Design review of a minibinder against a Clostridium protein

This site asks a binder to cover aromatic and aliphatic side chains while also satisfying the polar backbone of a strand and the carboxylates of nearby loops. Burying nonpolar surface is generally favorable, but any polar group that loses its water in the process needs a new partner. The target is the protein kinase A anchor protein nuclear localisation signal domain-containing protein from Clostridium, possibly a single domain of it. Every structure and outcome here is computed, and nothing has been measured.

Target sequence: MIYYLVANLDPVSYKQVEIIQRELCTKYKLFTTDEKLPKLHITVETIDEPDLKLLDLSIKEIIKNFKPFETATNGVVCFEPPHKSVNLNLLQGGKLQELSHSLNFALGKKGFKVREDLTDYILHISIANAYFSQNKWSDFDYQCACDIAHNMCYNIKIKIETLELWRPTMDEGNMVVYNYNLS

Starting binder: RELTAAERARLRRQLDAEQERILARQRARVRARGDDVDPAEAYFAGPPVARVSFSNLDTEEGLRQRALVIRNRQGDRQRASMVEVLRILFPDE

The two are predicted to dock like this:
């Protein structure tokens, strides 16, 4: 099982991004089975088959070097078919990239199975996709949504204050394994 | 000094060419893995092959952000191919 280490959006930026997410998901019926929106997040690392107690201690050690910081959205990134996702692009570089790279390097050095070739990954927030929705929207609807997002998009400031370790599930009661505060 | 429309179009074409090289590498890696694409991995971490498009494609700021994404995705590979583009878009760096 792969676990996902995510950065949370602060409550103010979460609501701002959620407005855009809700517009697209309402128009294209991209709600989960419970008519909920998928939880907004920024994935900063993945860990395959970890010892969870050892991972928890290791993450705590690494993040001691990070205080809360700001980043921002910058434009839209659309992932092409077959994935068909519409995402907000995050500023590349800066503290968020440093956090992602530090986690990758330090966890990898400790023997955890982390993302290989980190340069393949883009820091982003997914705001519309059909992976867990009833509607499996067409390529045409996806392209329309991408165009709409490009026209709606503006820079949103985001405070990064907390991380979470997630199981790859939409079951909210079982998704979060560990919580972390940057301090 | 602002870039002309022709200069921005040329830089966009150069950045598009660099993205196509990245996509070719990503597609080759996926083919070597076979057809085993995990939908959960694609959702939670992002897809293994991703074309990047940005709003503001024709503005200097849009080109700068695109160049940063391309540079970061190249890592130590083909960084020299971006030297001229980065010099033009980030003249003070």
């Amino acid at each position: 099982m792969i676990y996902y280490l995510v950065a949370n959006l602060d409550p103010v930026s979460y609501k701002q991004v959620e407005i855009i997410q809700r517009e697209l998901c309402t128009k294209y019926k991209l709600f989960t089975t419970d008519e909920k929106l998928p939880k907004l997040h920024i994935t900063v690392e993945t860990i395959d088959e970890p010892d969870l107690k050892l991972l928890d201690l290791s993450i705590k050690e690494i993040i001691k070097n990070f205080k809360p910081f700001e980043t921002a959205t910058n434009g839209v990134v659309c992932f092409e078919p077959p994935h068909k996702s519409v995402n907000l692009n995050l500023l590349q570089g800066g503290k968020l990239q440093e956090l992602s790279h530090s986690l990758n390097f330090a966890l990898g050095k400790k023997g955890f199975k982390v993302r290989e070739d980190l340069t393949d990954y883009i820091l982003h927030i997914s705001i519309a996709n059909a992976y867990f929705s009833q509607n499996k929207w067409s390529d045409f609807d996806y392209q329309c949504a991408c165009d709409i997002a490009h026209n709606m998009c503006y820079n949103i400031k985001i405070k990064i204050e907390t991380l979470e370790l997630w199981r790859p599930t939409m079951d909210e009661g079982n998704m979060v394994v560990y919580n972390y505060n940057l301090s | 000094r602002e870039l002309t429309a022709a200069e921005r179009a040329r830089l966009r074409r150069q950045l598009d060419a660099e993205q196509e090289r990245i996509l070719a590498r990503q597609r080759a890696r996926v083919r070597a893995r076979g057809d085993d694409v995990d939908p959960a991995e694609a959702y939670f971490a992002g897809p293994p092959v991703a074309r990047v498009s940005f709003s503001n494609l024709d503005t200097e700021e849009g080109l700068r952000q695109r160049a940063l994404v391309i540079r970061n995705r190249q890592g130590d590979r083909q960084r020299a191919s971006m030297v001229e583009v980065l010099r033009i878009l980030f003249p003070d760096e």

In the starting model, Tyr43 and Phe44 on the binder's second helix settle among the target's Tyr4, His41, Tyr131, Phe132 and Trp166. A short binder strand runs past target Val77, Phe79 and Glu80. The first helix offers Arg25 and Arg29 to target Asp120, and the third helix adds mostly polar contacts. Each mutant is compared with its parent, the best design up to that point.

Lysine in place of Arg29, on the binder's first helix, scores level with the parent. The arginine forms a salt bridge with target Asp120, and the lysine keeps it while also reaching Asp117. Binder Gln26 gains a hydrogen bond to the Asp120 backbone. Either cation appears to suit this acidic loop, and the swap is not kept.

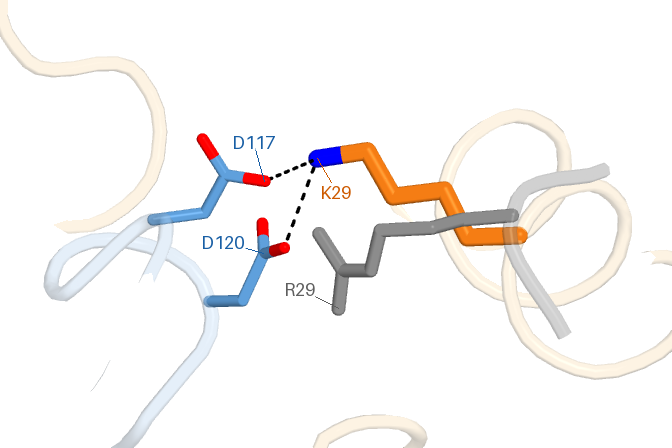
Lysine (orange) in place of Arg29 (gray), with target Asp117 and Asp120 in blue. Each close-up shows one of several predicted models, with close polar atoms joined by dashes; a bond that most other predictions lack is treated as absent in the text.

Glutamine in place of Arg51, on the binder's strand, is a predicted loss. The arginine lies against target Glu80 and pairs with its charge, whereas the mutant cannot be placed reliably on the target. A neutral amide cannot form that salt bridge, which may account for part of the loss. Arg51 stays.

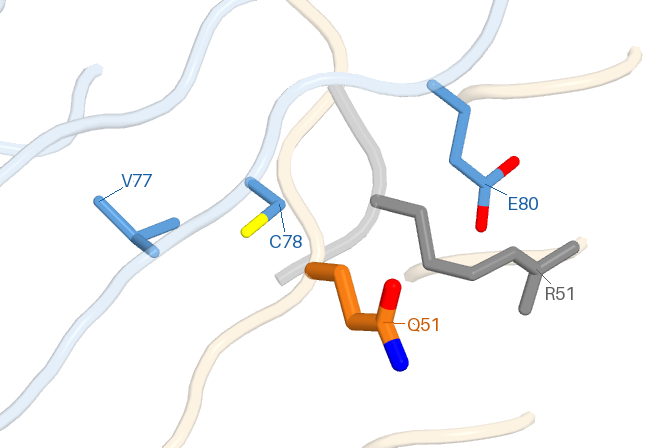
Glutamine in place of Arg51, near target Val77, Cys78 and Glu80.

Tyrosine in place of Ser53, on the same strand, is predicted to stabilize the complex. The serine only grazes the target, but the tyrosine covers its Val76, Cys78, Cys146 and His150 and makes a main-chain hydrogen bond with Val76. Nearby, binder Val49 pairs its backbone with target Glu80 and binder Pro48 meets target His83, although binder Phe44 leaves target Phe132. The ring probably fills a largely nonpolar surface that serine is too short to cover, helping the strands align. This mutant becomes the parent.

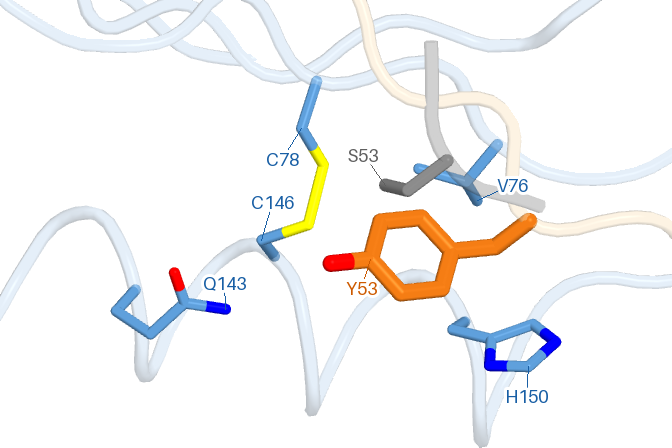
Tyrosine in place of Ser53, with target Val76, Cys78, Gln143, Cys146 and His150.

Combining tryptophan in place of Ala42, histidine in place of Pro47 and serine in place of Gln65 gives a large predicted loss. In the parent, these positions rest on target Tyr131, Phe79 and Leu91 respectively, and the glutamine also hydrogen bonds to the backbone of target Gln92. The mutant has no dependable modelled arrangement, so the effects of added bulk and a shortened polar side chain cannot be separated. All three swaps are dropped.

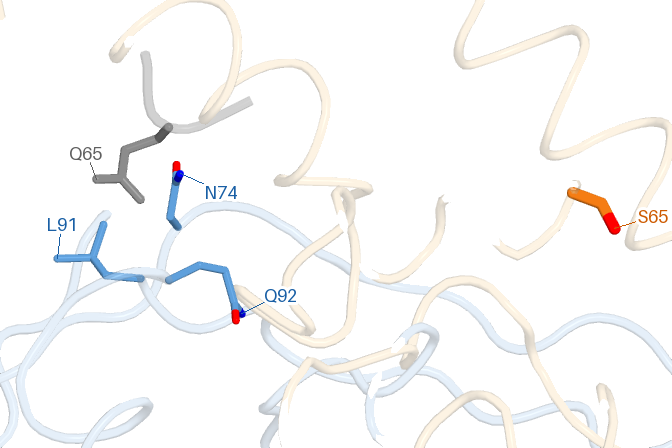
Serine in place of Gln65, laid onto the parent's pose beside target Asn74, Leu91 and Gln92.

With phenylalanine in place of Arg51, the binder scores far below the parent. Here the arginine's steady contact is a main-chain hydrogen bond with target Cys78, and the mutant's position is uncertain. Phenylalanine could in principle make the same bond, so that contact does not explain the result. Taken with the glutamine mutant, it suggests a preference for a flexible cation near target Glu80.

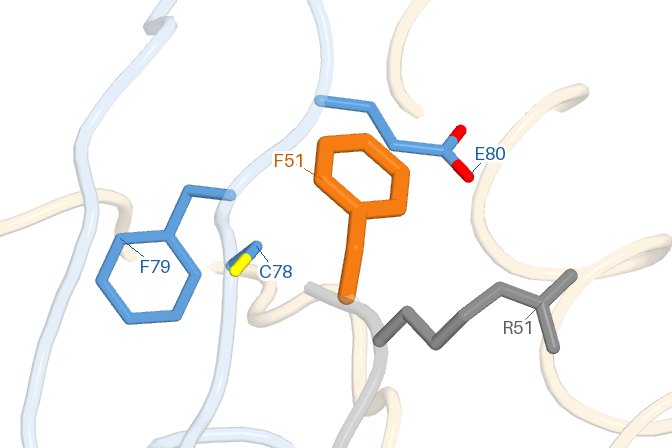
Phenylalanine in place of Arg51, with target Cys78, Phe79 and Glu80.

Leucine in place of Ala50, methionine in place of Arg51 and aspartate in place of Tyr53 are together predicted to destabilize the complex severely. The parent's residues touch target Phe79, pair with target Cys78 and cover the patch around target Cys146, respectively. The mutant yields no trustworthy pose. A carboxylate on that nonpolar patch is a plausible cause, but either accompanying swap could contribute.

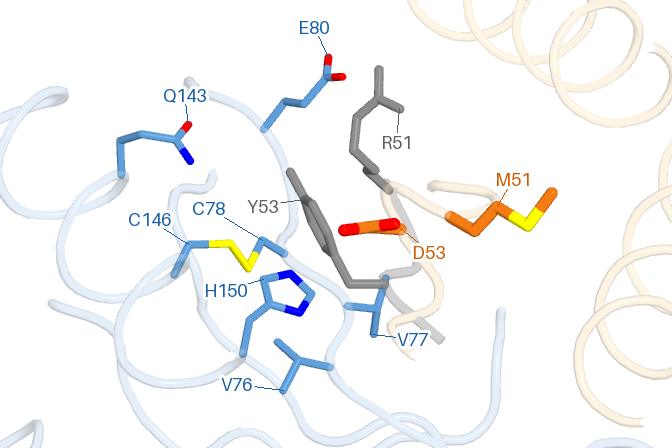
Aspartate in place of Tyr53 and methionine in place of Arg51, with target residues including Val76, Cys78, Glu80 and His150.

A mutant with methionine in place of Arg33, lysine in place of Phe54 and asparagine in place of Arg77 scores below the parent. Position 33 makes no lasting contact either way, and position 77 loses a faint touch on target Thr119. The lysine leans on target His150, which the phenylalanine only brushes. Despite gains elsewhere, binder Val49 loses its backbone bond to target Glu80 and binder Val52 leaves target Val77. A loosened strand may be the cost, though no single swap can be blamed.

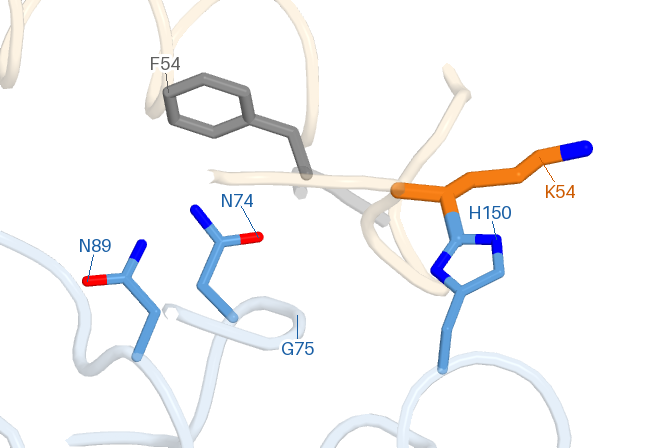
Lysine in place of Phe54, with target Asn74, Gly75, Asn89 and His150.

Serine in place of Phe54, on its own, is a large predicted loss. Both residues merely skim target Gly75 and His150 from the loop after the binder's strand, and binder Val52 loses contact with target Asn89. Such modest changes hardly explain the outcome. The ring may help hold the binder's own loop in shape, and it is retained.

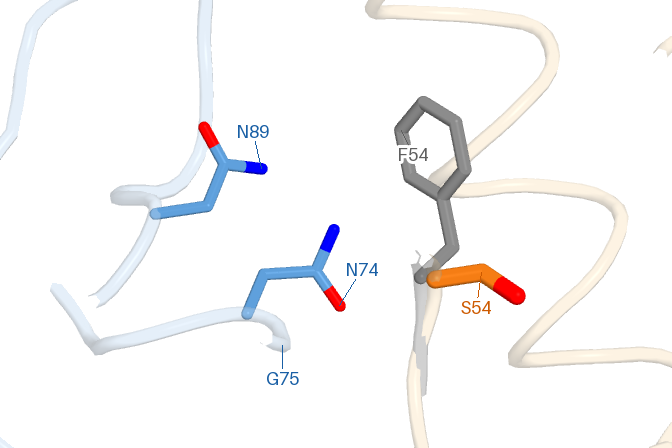
Serine in place of Phe54, beside target Asn74, Gly75 and Asn89.

Phenylalanine in place of Val52 scores far below the parent. The valine sits against target Val77 and Asn89, while the mutant cannot be positioned with confidence. Valine is compact and favors strand geometry, so a likely reading is that the ring is too large for this space.

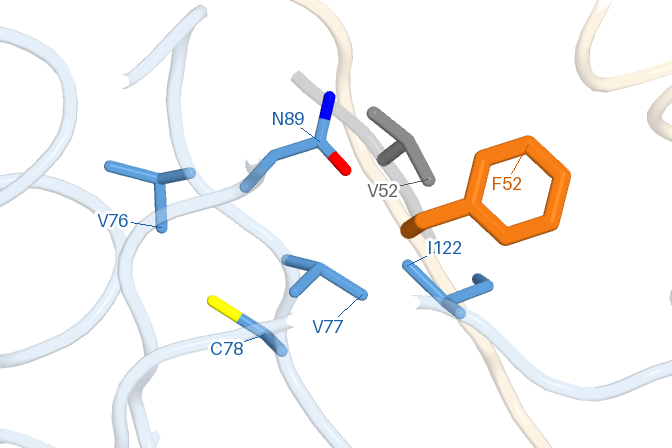
Phenylalanine in place of Val52, laid onto the parent's pose among target Val76, Val77, Cys78, Asn89 and Ile122.

Glycine in place of Pro47, in the loop joining the binder's second helix to its strand, is a predicted gain. The proline rests on target Phe79, whereas the glycine makes only glancing contact with Phe79 and His83. Contacts therefore do not explain the gain. Glycine's backbone freedom may let the helix and strand sit with less strain. The swap is carried forward.

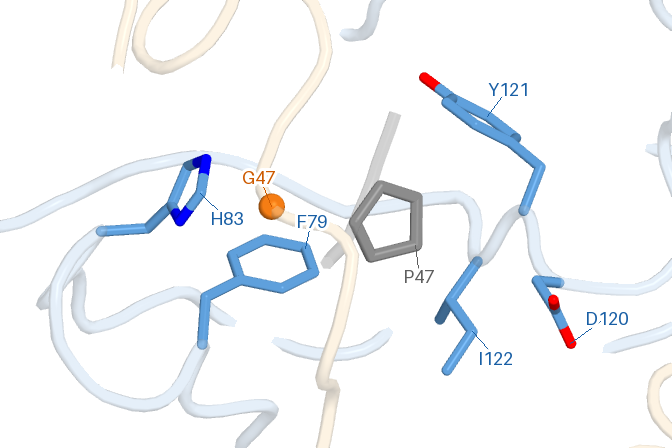
Glycine in place of Pro47, with target Phe79, His83, Asp120, Tyr121 and Ile122.

Together, phenylalanine in place of Arg66, glutamine in place of Arg73 and alanine in place of Ser81 score above the parent. Positions 66 and 81, on the third and fourth helices, have no persistent target contact before or after. Position 73 trades packing against target Ile122 for packing and a main-chain hydrogen bond with target Thr119. Binder Val52 now reaches that isoleucine, although hydrogen bonds to target Gln97 and His150 disappear. This rearrangement may help, but the credit cannot be divided among the swaps. All three enter the parent.

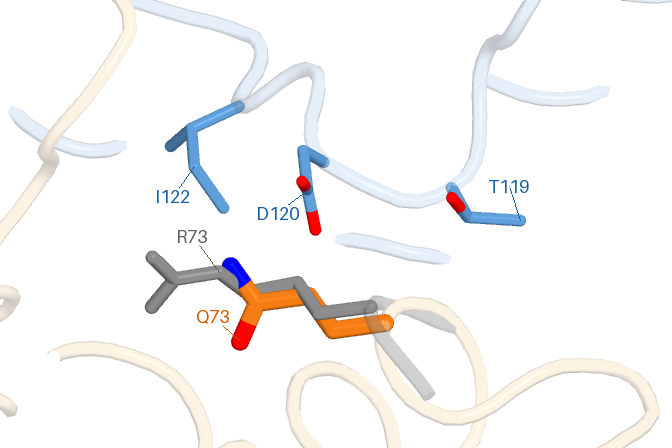
Glutamine in place of Arg73, with target Thr119, Asp120 and Ile122.

Leucine in place of Arg27, on the first helix, is predicted to destabilize the complex greatly. In this parent the arginine forms a salt bridge with target Glu80, and the leucine finds no steady partner. Leaving that carboxylate without this countercharge is the simplest explanation, and Arg27 stays.

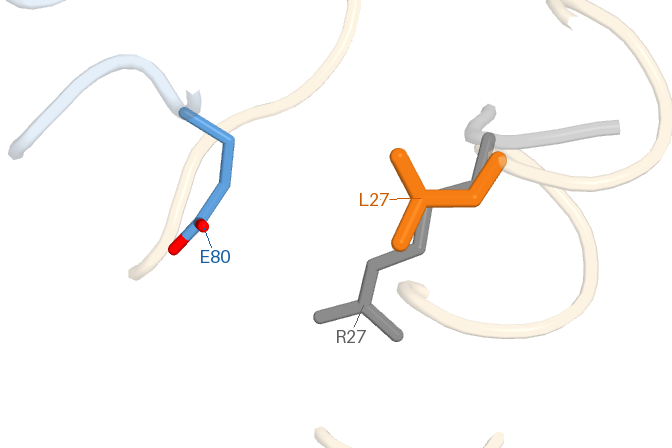
Leucine in place of Arg27, with target Glu80.

Leucine in place of Ile22, glycine in place of Ala45 and phenylalanine in place of Tyr53 jointly bring a large predicted loss. The first two positions have only marginal target contact in the parent. The phenylalanine keeps the backbone bond and most of the tyrosine's packing, except against target Val76. Meanwhile, binder Arg25 and Gln26 release target Asp120. The loss could reflect a shifted first helix, a second helix weakened by glycine or the missing hydroxyl.

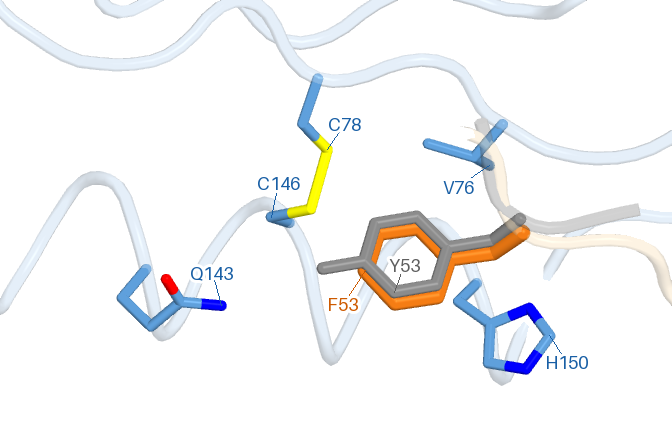
Phenylalanine in place of Tyr53, with target Val76, Cys78, Gln143, Cys146 and His150.

Valine in place of Gly47 scores far below the parent. The glycine's light contact with target Phe79 and His83 disappears. Further along, binder Val52 leaves target Asn89 and Ile122, and binder Ser55 loses its backbone hydrogen bond to target Asn74. A branched residue may reshape the loop enough to disturb the strand that follows.

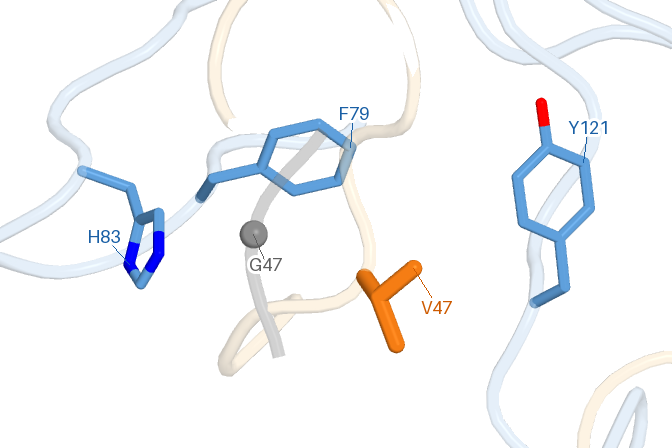
Valine in place of Gly47, near target Phe79, His83 and Tyr121.

Aspartate in place of Gly47 is also a large predicted loss. The glycine lies lightly beside target Phe79 and His83, but the mutant's placement is too uncertain to assign contacts. A charge next to the phenyl ring may be costly. Since proline and valine also score below glycine, small size or backbone freedom is the more general inference.

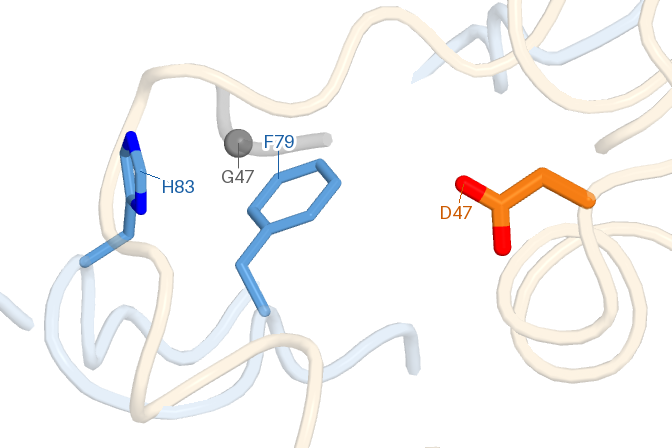
Aspartate in place of Gly47, laid onto the parent's pose beside target Phe79 and His83.

The best design overall carries Gly47, Tyr53, Phe66, Gln73 and Ala81. It scores far above the starting binder, and its interface is predicted with confidence.

Final binder: RELTAAERARLRRQLDAEQERILARQRARVRARGDDVDPAEAYFAGGPVARVYFSNLDTEEGLRQFALVIRNQQGDRQRAAMVEVLRILFPDE

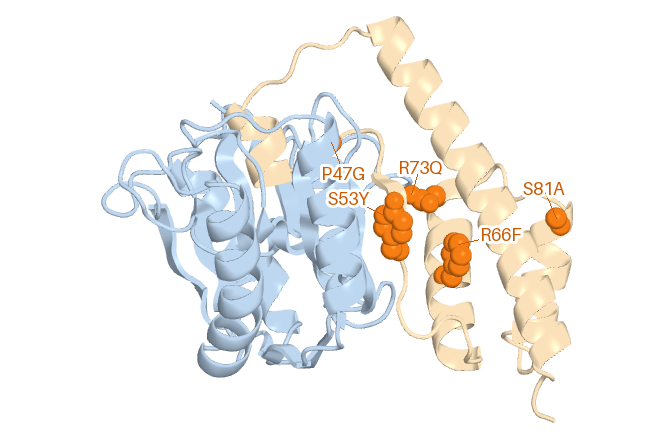
The final complex, with the target pale blue, the binder pale orange and the side chains changed from the start as orange spheres.

The predictions favor a binder that pairs its backbone with target Val76, Cys78 and Glu80. Along that stretch of the binder, they favor arginine at 51, compact valine at 52 and tyrosine at 53 to cover the nonpolar patch, flanked by glycine at 47 and phenylalanine at 54. Binder Tyr43 and Phe44 occupy the target's aromatic cluster, though no swap tests them. The acidic loops appear to want cations, with binder Arg27 facing target Glu80, and binder Arg25 and either arginine or lysine at 29 facing target Asp120. Binder Phe66, Gln73 and Ala81 are supported only as a set. The models argue against adding a side chain at 47, putting an aromatic ring at 52, shrinking 54 to serine or removing the positive charge at 27 or 51.